# Mutating a minibinder against CheD

A lone tryptophan stood out in the site studied here, a surface made mostly of β-strands on the probable chemoreceptor glutamine deamidase CheD from an Omnitrophica bacterium. All structures and outcomes below were computed rather than measured, and real binding may differ.

Target sequence: MKGQLQFYRCFVHAGHVVFSDKPSLALSVCGNGVVVTIWDRARRFGGMAHCIFPKSGPRQRRTNYHADVAIPLLVRQFISSSSRINHLEAQVFGGGSLRGVSEKRAARTLKAVRHILRRMRISVVSEDVGGAVGRKIIFNTFSGDTVVYKTKKVRLTDWAPEYLTG

Starting minibinder, 79 residues: MSRRERKREIRELLEELFDLAFAAPPKSEKEARKILKKLNKVKEKLEKLAPDLEVKIRLIRNRSGEFYIVVVFTESDEE

Here is the predicted structure of the unmutated complex.
């Protein structure tokens, strides 16, 4: 086991934005929310944002729960670390219609996420979205790789952190 | 096989899958297919132990020619 990379672990709740310039596993669970991963393929930096609302309105408080706040904030952390936009690649997950949550809000959030990434010229290289399912996501910020579990029975504790620390 | 032994074996297979999927990105199609072959062997073992679990492995090539691995697990609803 000598010479193995050490991985930090972080759980990304709704309304959280996480950026890492060190090998990390970013974990999240979403139903109707949308999880966006961003990876710098040149620097091997990565981050994750978990949004549950589309765009903030002119009369709404702007929070990281809104895609038009969280995604620019995440991208700014890459730029502040000297990343270039054309090296950033995104993956999009979530937007499900699970357990009485408004399907309309999930669809609008997903649409907003796609729109914002397109306007920022960030390529979306993979999506797994929609359906009457929840998702458990593990994103490796060093490799850019992702593991997704899709299930109708989604709980926050299904991805217990100690499972990954051994 | 006891229930405890089955859960332990599933955990060990998931750990093996994570190690394979999160290894350094392959630099060639040949390397990518080697990793994919190993992942498919783990997938087959997982699906035998958990028949309600579907495992799909996607190999995505980006515009820079680099390979991404996305593993999607789906719990099937048999009712």
């Amino acid at each position: 086991m000598k010479g193995q990379l050490q991985f930090y672990r972080c759980f990304v709740h709704a309304g959280h934005v996480v950026f890492s310039d060190k090998p990390s596993l970013a974990l999240s669970v979403c139903g109707n929310g949308v999880v966006v991963t961003i990876w710098d393929r040149a620097r091997r930096f990565g981050g994750m944002a978990h949004c549950i609302f589309p765009k903030s309105g002119p009369r709404q408080r702007r929070t990281n729960y809104h895609a038009d706040v969280a995604i620019p904030l995440l991208v700014r952390q890459f730029i502040s670390s000297s990343s270039r936009i054309n090296h950033l690649e995104a993956q999009v997950f979530g937007g499900g219609s699970l357990r009485g949550v408004s399907e309309k809000r999930a669809a609008r959030t997903l649409k907003a996420v796609r729109h914002i990434l397109r306007r920022m010229r960030i390529s979306v290289v993979s999506e797994d979205v929609g359906g009457a399912v929840g998702r458990k996501i593990i994103f490796n910020t060093f490799s850019g790789d992702t593991v997704v579990y899709k299930t109708k029975k989604v709980r926050l504790t299904d991805w217990a952190p100690e499972y990954l620390t051994g | 096989m006891s229930r405890r032994e089955r859960k332990r074996e599933i955990r060990e297979l998931l750990e093996e899958l994570f190690d394979l999927a999160f290894a350094a990105p392959p630099k060639s199609e040949k390397e990518a297919r080697k990793i994919l072959k190993k992942l498919n062997k783990v997938k087959e073992k997982l699906e035998k132990l958990a028949p309600d679990l579907e495992v799909k492995i996607r190999l995505i090539r980006n515009r820079s020619g680099e390979f991404y691995i996305v593993v999607v697990f789906t719990e099937s609803d048999e009712e």

A script chose the mutations, applying each set to the best design so far, called the current lead.

## 1. V71I

Against the starting design, V71I was predicted to leave binding about the same. The mutation added a methylene group in the binder's second strand. Neither version could be placed reliably on CheD, so there were no contacts to compare, and the starting design remained the lead.

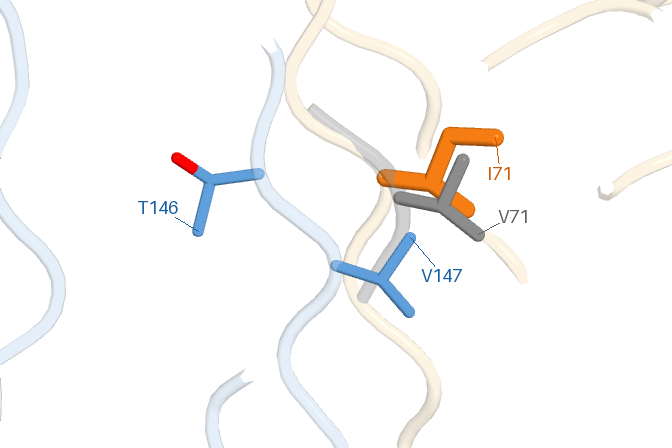
V71I, with the old side chain in gray, the new one in orange, and target residues Thr146 and Val147 in blue. The close-ups each come from a single predicted structure, whose polar contacts are dashed; a bond that most other predictions lack is treated as absent in the text.

## 2. Y68T

Modelling Y68T suggested better binding to the target. With threonine in place of this second-strand tyrosine, the binder took up a well-defined position, in which Thr68 only grazed the target's Trp39, Glu89, Gln91, Gly144 and Asp145. Such light contact suggested that the gain came from removing an obstructing ring. Y68T was carried forward.

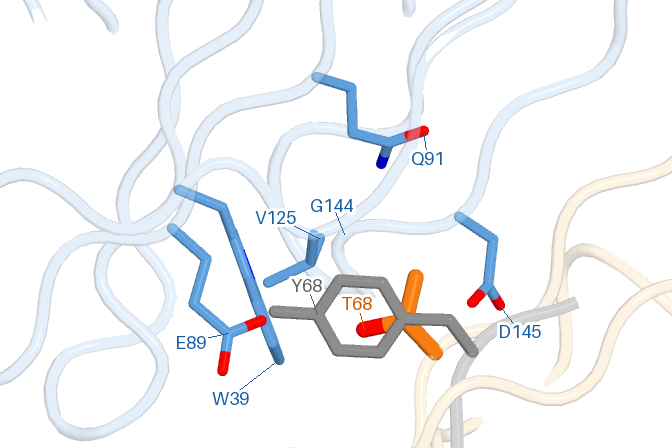
Y68T with target residues Trp39, Glu89, Gln91, Gly144 and Asp145.

## 3. F22L+I60M+E75L

The F22L+I60M+E75L design was predicted to be a far weaker binder than the current lead. In the lead, Phe22 on the first helix lay against the target's Leu25, Ile138, Asn140, Asp145, Thr146 and Val147. Binder Ile60, on the first strand, touched target Val125, while Glu75, on the second, hydrogen-bonded to target Thr151 and the Lys150 backbone.

The mutant had no dependable placement and was dropped. Losing the aromatic ring or the polar glutamate could have explained this, but the three mutations could not be separated.

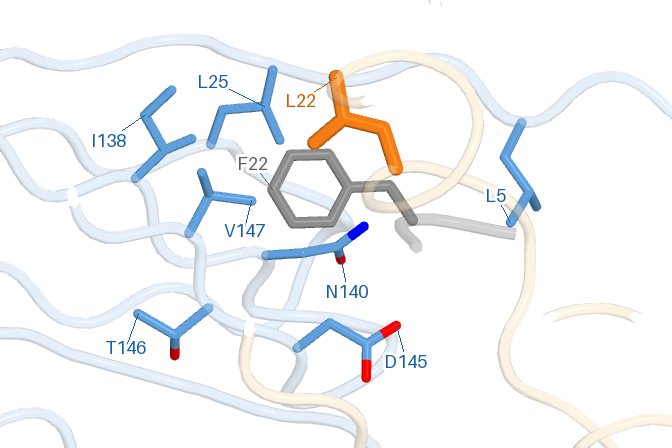
F22L with target residues including Leu25, Ile138, Asn140 and Val147.

## 4. E31Q

Relative to the current lead, E31Q left predicted binding essentially unchanged. Neither glutamate nor glutamine at this second-helix position kept any contact with CheD, which probably explained why removing the charge mattered so little. Glu31 stayed.

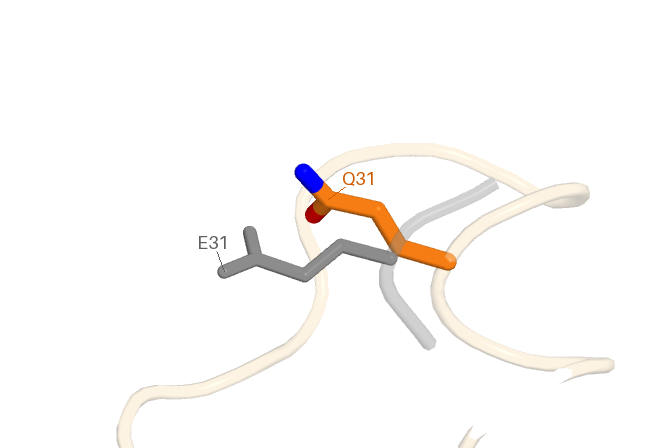
E31Q, with no target residue near enough to be drawn.

## 5. A23S+T68N+F73W

Computing A23S+T68N+F73W pointed to poorer binding. On the first helix, Ser23 lost alanine's faint contact with target Ser143 and Asp145. On the second strand, Asn68 leaned on target Trp39, and Trp73 kept phenylalanine's contacts while also reaching target Tyr163.

Elsewhere, binder Leu14 lost target Tyr163, and binder Pro26 replaced Pro25 against target Arg44 and Ser143, also touching Trp39. The larger side chains may have shifted the fit, although no single mutation could be blamed. None was kept.

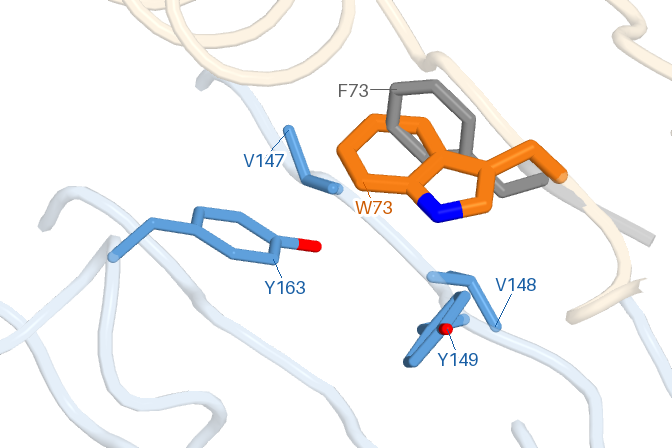
F73W with target residues Val147, Val148, Tyr149 and Tyr163.

## 6. N62Q

The N62Q design was modelled as a much weaker binder than the current lead. Asn62, on the first strand, had rested against target Glu89, and with glutamine the binder no longer docked convincingly. Both side chains carry an amide, so the extra length was the likely problem, though that contact alone did not explain so large a loss. Asn62 was retained.

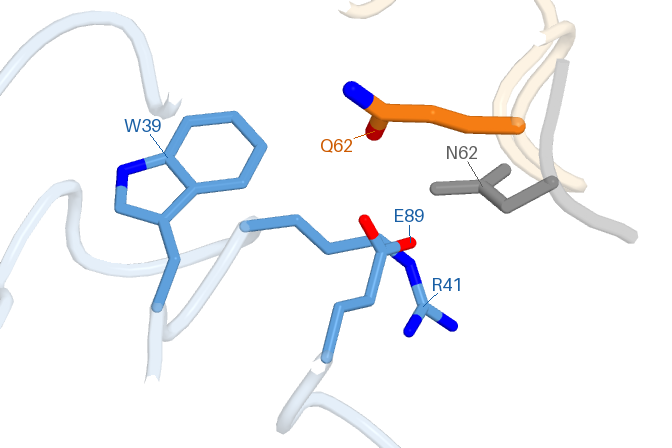
N62Q with target residues Trp39, Arg41 and Glu89.

## 7. F73I

Against the current lead, F73I was predicted to make a far better binder. Like phenylalanine, Ile73 formed backbone hydrogen bonds with target Val148 and Lys150 and lay against Tyr149, but it no longer touched Val147. Binder Asp19 gained contact with target Lys2, while binder Pro25 lost target Arg44.

The contacts alone did not account for the size of the gain. β-branched residues favor strands, so isoleucine may have steadied the pairing with CheD. F73I joined the lead.

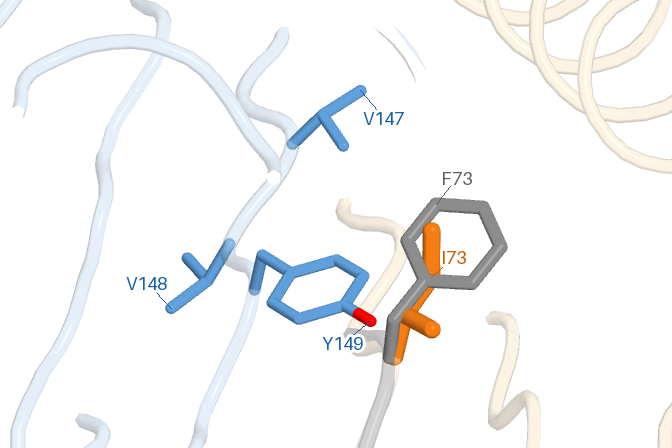
F73I with target residues Val147, Val148 and Tyr149.

## 8. F18L

Modelling F18L suggested stronger binding. On the first helix, Leu18 preserved phenylalanine's contacts with target Val147 and Leu164 and added Ile138, perhaps because a smaller, flexible side chain fitted this hydrophobic patch more easily. Binder Arg58 also gained a hydrogen bond to target Ser126, giving up one to the Glu127 backbone and a salt bridge with Asp128. F18L was kept.

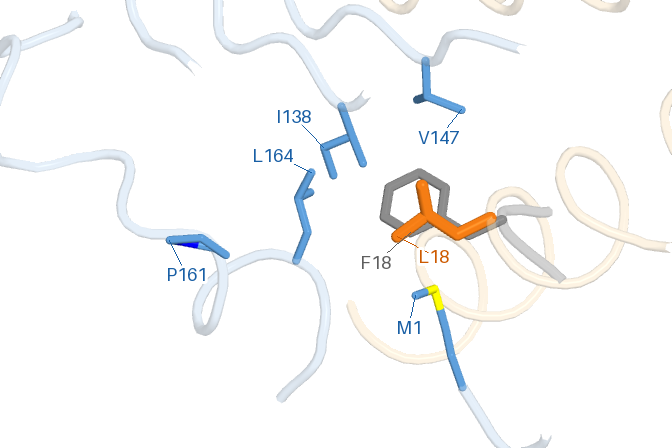
F18L with target residues including Ile138, Val147 and Leu164.

## 9. T68H

The T68H design was expected to bind more weakly than the current lead. Where Thr68 had skimmed the surface, histidine pressed against target Trp39, Gly144 and Asp145, and binder Arg58 regained its bond to the target's Glu127 backbone. Together with the original tyrosine, this result suggested that position 68 had little room for a ring. Threonine stayed.

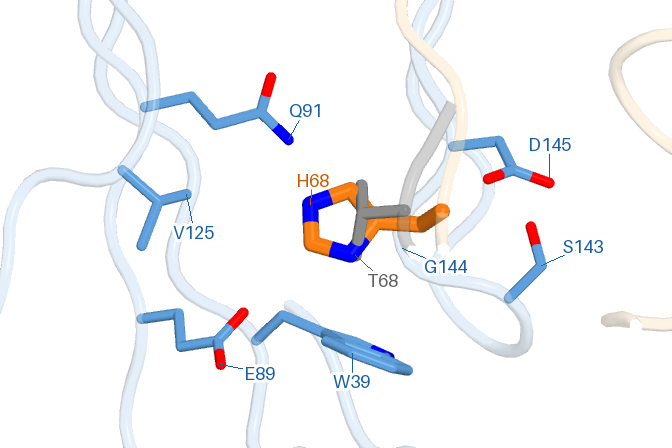
T68H with target residues including Trp39, Gly144 and Asp145.

## 10. V71I

Applied to the current lead, V71I was again predicted to leave binding about the same. Both residues touched target Val147 and paired with the backbone of Thr146 and Val148, bonds that need no particular side chain. Binder Phe22 lost contact with target Thr146 at no evident cost. Val71 was retained.

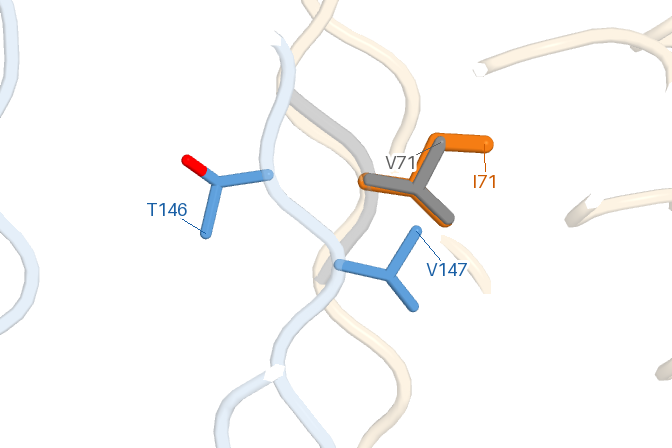
V71I with target residues Thr146 and Val147.

## 11. E15L

The calculation for E15L suggested unchanged binding. Glu15, on the first helix, had only brushed target Met1, and leucine found no lasting partner. The added hydrophobic surface apparently went unused, and the mutation was set aside.

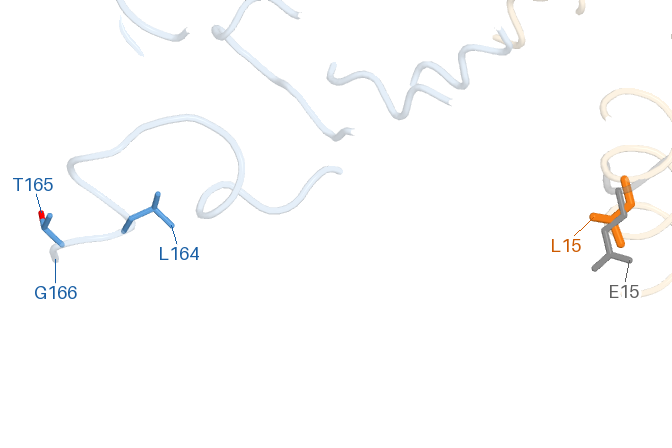
E15L with target residues Leu164, Thr165 and Gly166.

## 12. I60M

The I60M design was about level with the current lead in predicted binding. Met60 kept the contact with target Val125 and extended to Ser126. Binder Leu18 reached target Tyr163, binder Pro25 met target Arg44, and binder Ser64 hydrogen-bonded to target Arg41, all without clear benefit, so Ile60 stayed.

This tolerance made F22L or E75L the likelier cause of the loss in design 3, although the lead had changed since then.

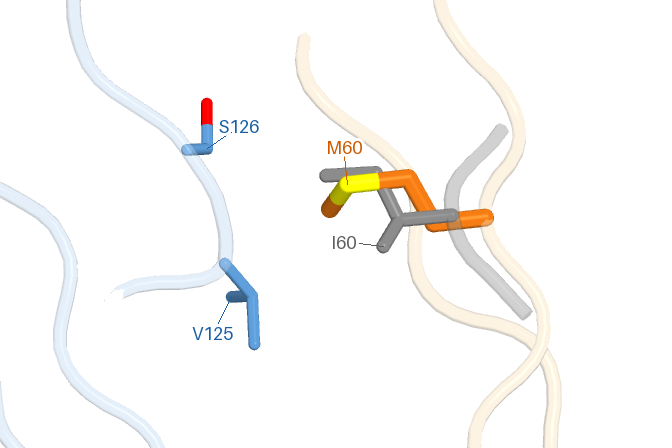
I60M with target residues Val125 and Ser126.

## 13. L53Q

Compared with the current lead, L53Q was predicted to give a far poorer binder. Leu53, on the first strand, had rested on target Tyr149, and glutamine held that contact while adding a hydrogen bond to it. The bond presumably could not repay the cost of replacing a hydrophobic side chain with a polar amide beside the ring. Leu53 was kept.

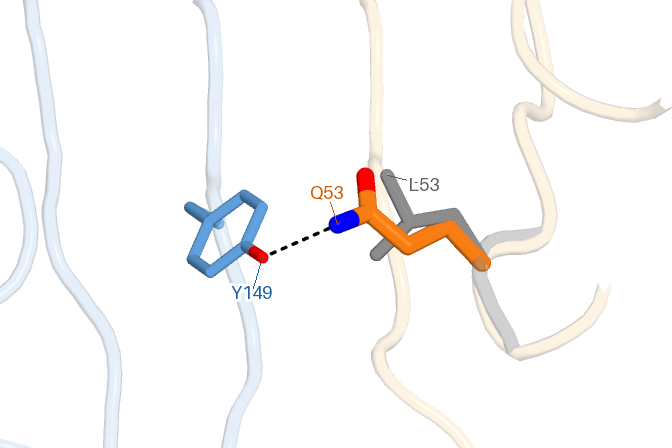
L53Q with target residue Tyr149.

## 14. E15K

Modelling E15K indicated no real change in binding. Lysine lost glutamate's marginal contact with target Met1 and formed nothing stable in its place, so charge seemed unimportant at this helix position. The lead was unchanged.

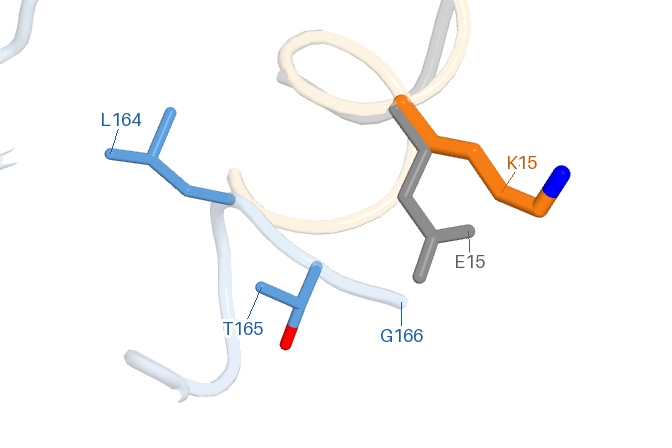
E15K with target residues Leu164, Thr165 and Gly166.

## 15. E15F

The E15F design was computed to bind about as well as the current lead. Unlike leucine and lysine, Phe15 settled against target Leu164, but the contact was perhaps too peripheral to matter. Glu15 stayed.

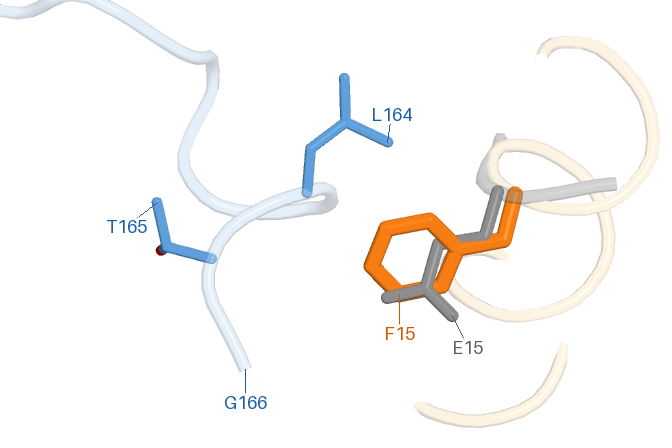
E15F with target residues Leu164, Thr165 and Gly166.

## 16. L20I+P25S+V72I

Against the current lead, L20I+P25S+V72I was predicted to improve binding. First-helix position 20 had no persistent contact before or after. In the following loop, Pro25 had lain against target Ser143, whereas serine only grazed it and Arg44. On the second strand, Ile72 kept valine's contact with target Lys150 and added Asp128.

Binder Asp19 and Arg58 also gained hydrogen bonds to the backbones of target Met1 and Glu127, respectively. Broader packing by Ile72 may have helped, but no mutation was tested alone. All three were carried forward.

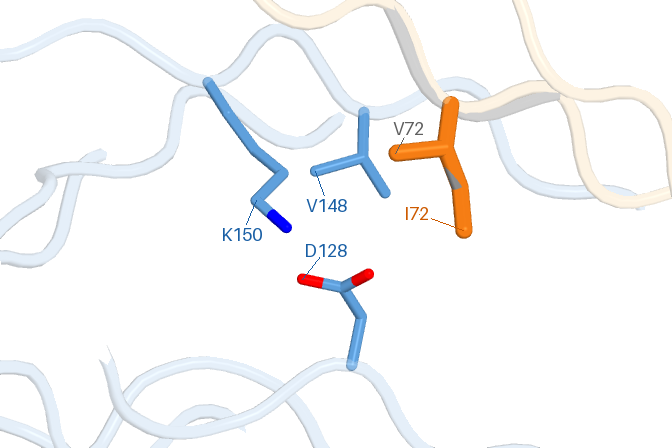
V72I with target residues Asp128, Val148 and Lys150.

## 17. D77E

Modelling D77E suggested much the same binding. In the loop after the second strand, aspartate and glutamate each lay against target Lys152 and formed a salt bridge with it. The flexible lysine probably accommodated either length, and Asp77 was retained.

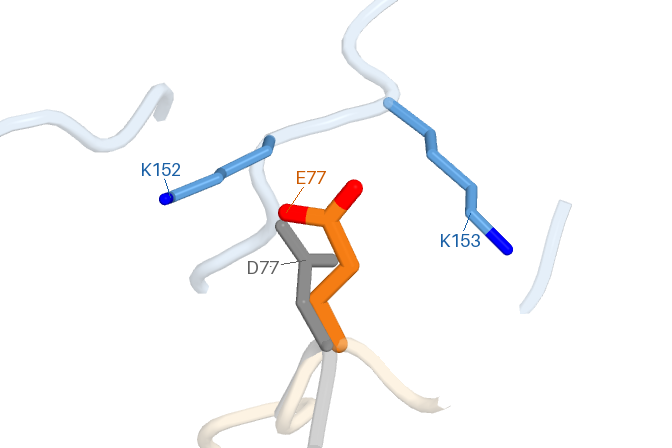
D77E with target residues Lys152 and Lys153.

## The final design and what the predictions favored

Design 16 was the best overall, carrying F18L+L20I+P25S+Y68T+V72I+F73I. It had a confidently modelled interface and was predicted to bind far better than the starting design.

Final sequence: MSRRERKREIRELLEELLDIAFAASPKSEKEARKILKKLNKVKEKLEKLAPDLEVKIRLIRNRSGEFTIVVIITESDEE

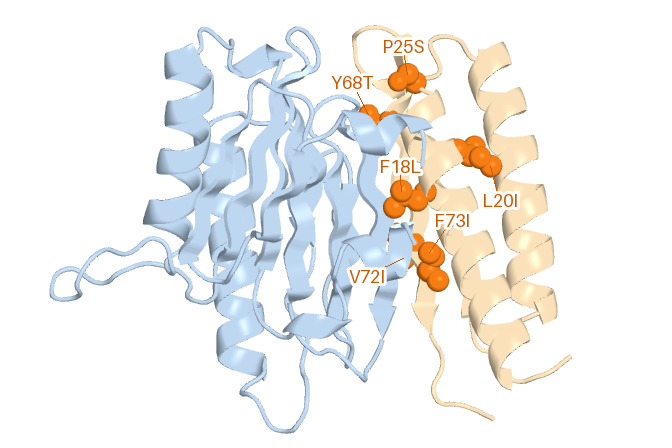
The final complex, with the target in pale blue, the binder in pale orange, and side chains that differ from the start as orange spheres.

The predictions favored a binder that extended the target's β-sheet, with binder Ile69, Val71, Ile73 and Glu75 pairing along the backbone of target Thr146, Val148 and Lys150. On this binder strand they preferred isoleucine to phenylalanine at 73 and a small threonine at 68, and accepted valine or isoleucine at 71.

Hydrophobic side chains flanked the pairing: binder Leu53 on target Tyr149, binder Leu18 on target Val147, and binder Phe22, never mutated alone, on the patch around target Leu25 and Ile138. At the edges, the favored design kept a short asparagine at 62 and acidic residues at 66 and 77, opposite target Arg44 and Lys152.

The predictions argued against rings at binder position 68 and glutamine at 53 or 62, and were indifferent to the mutations tried at 15 and 31. Extra contacts alone were a poor guide to predicted binding, which seemed to depend more on side chains of suitable size and polarity.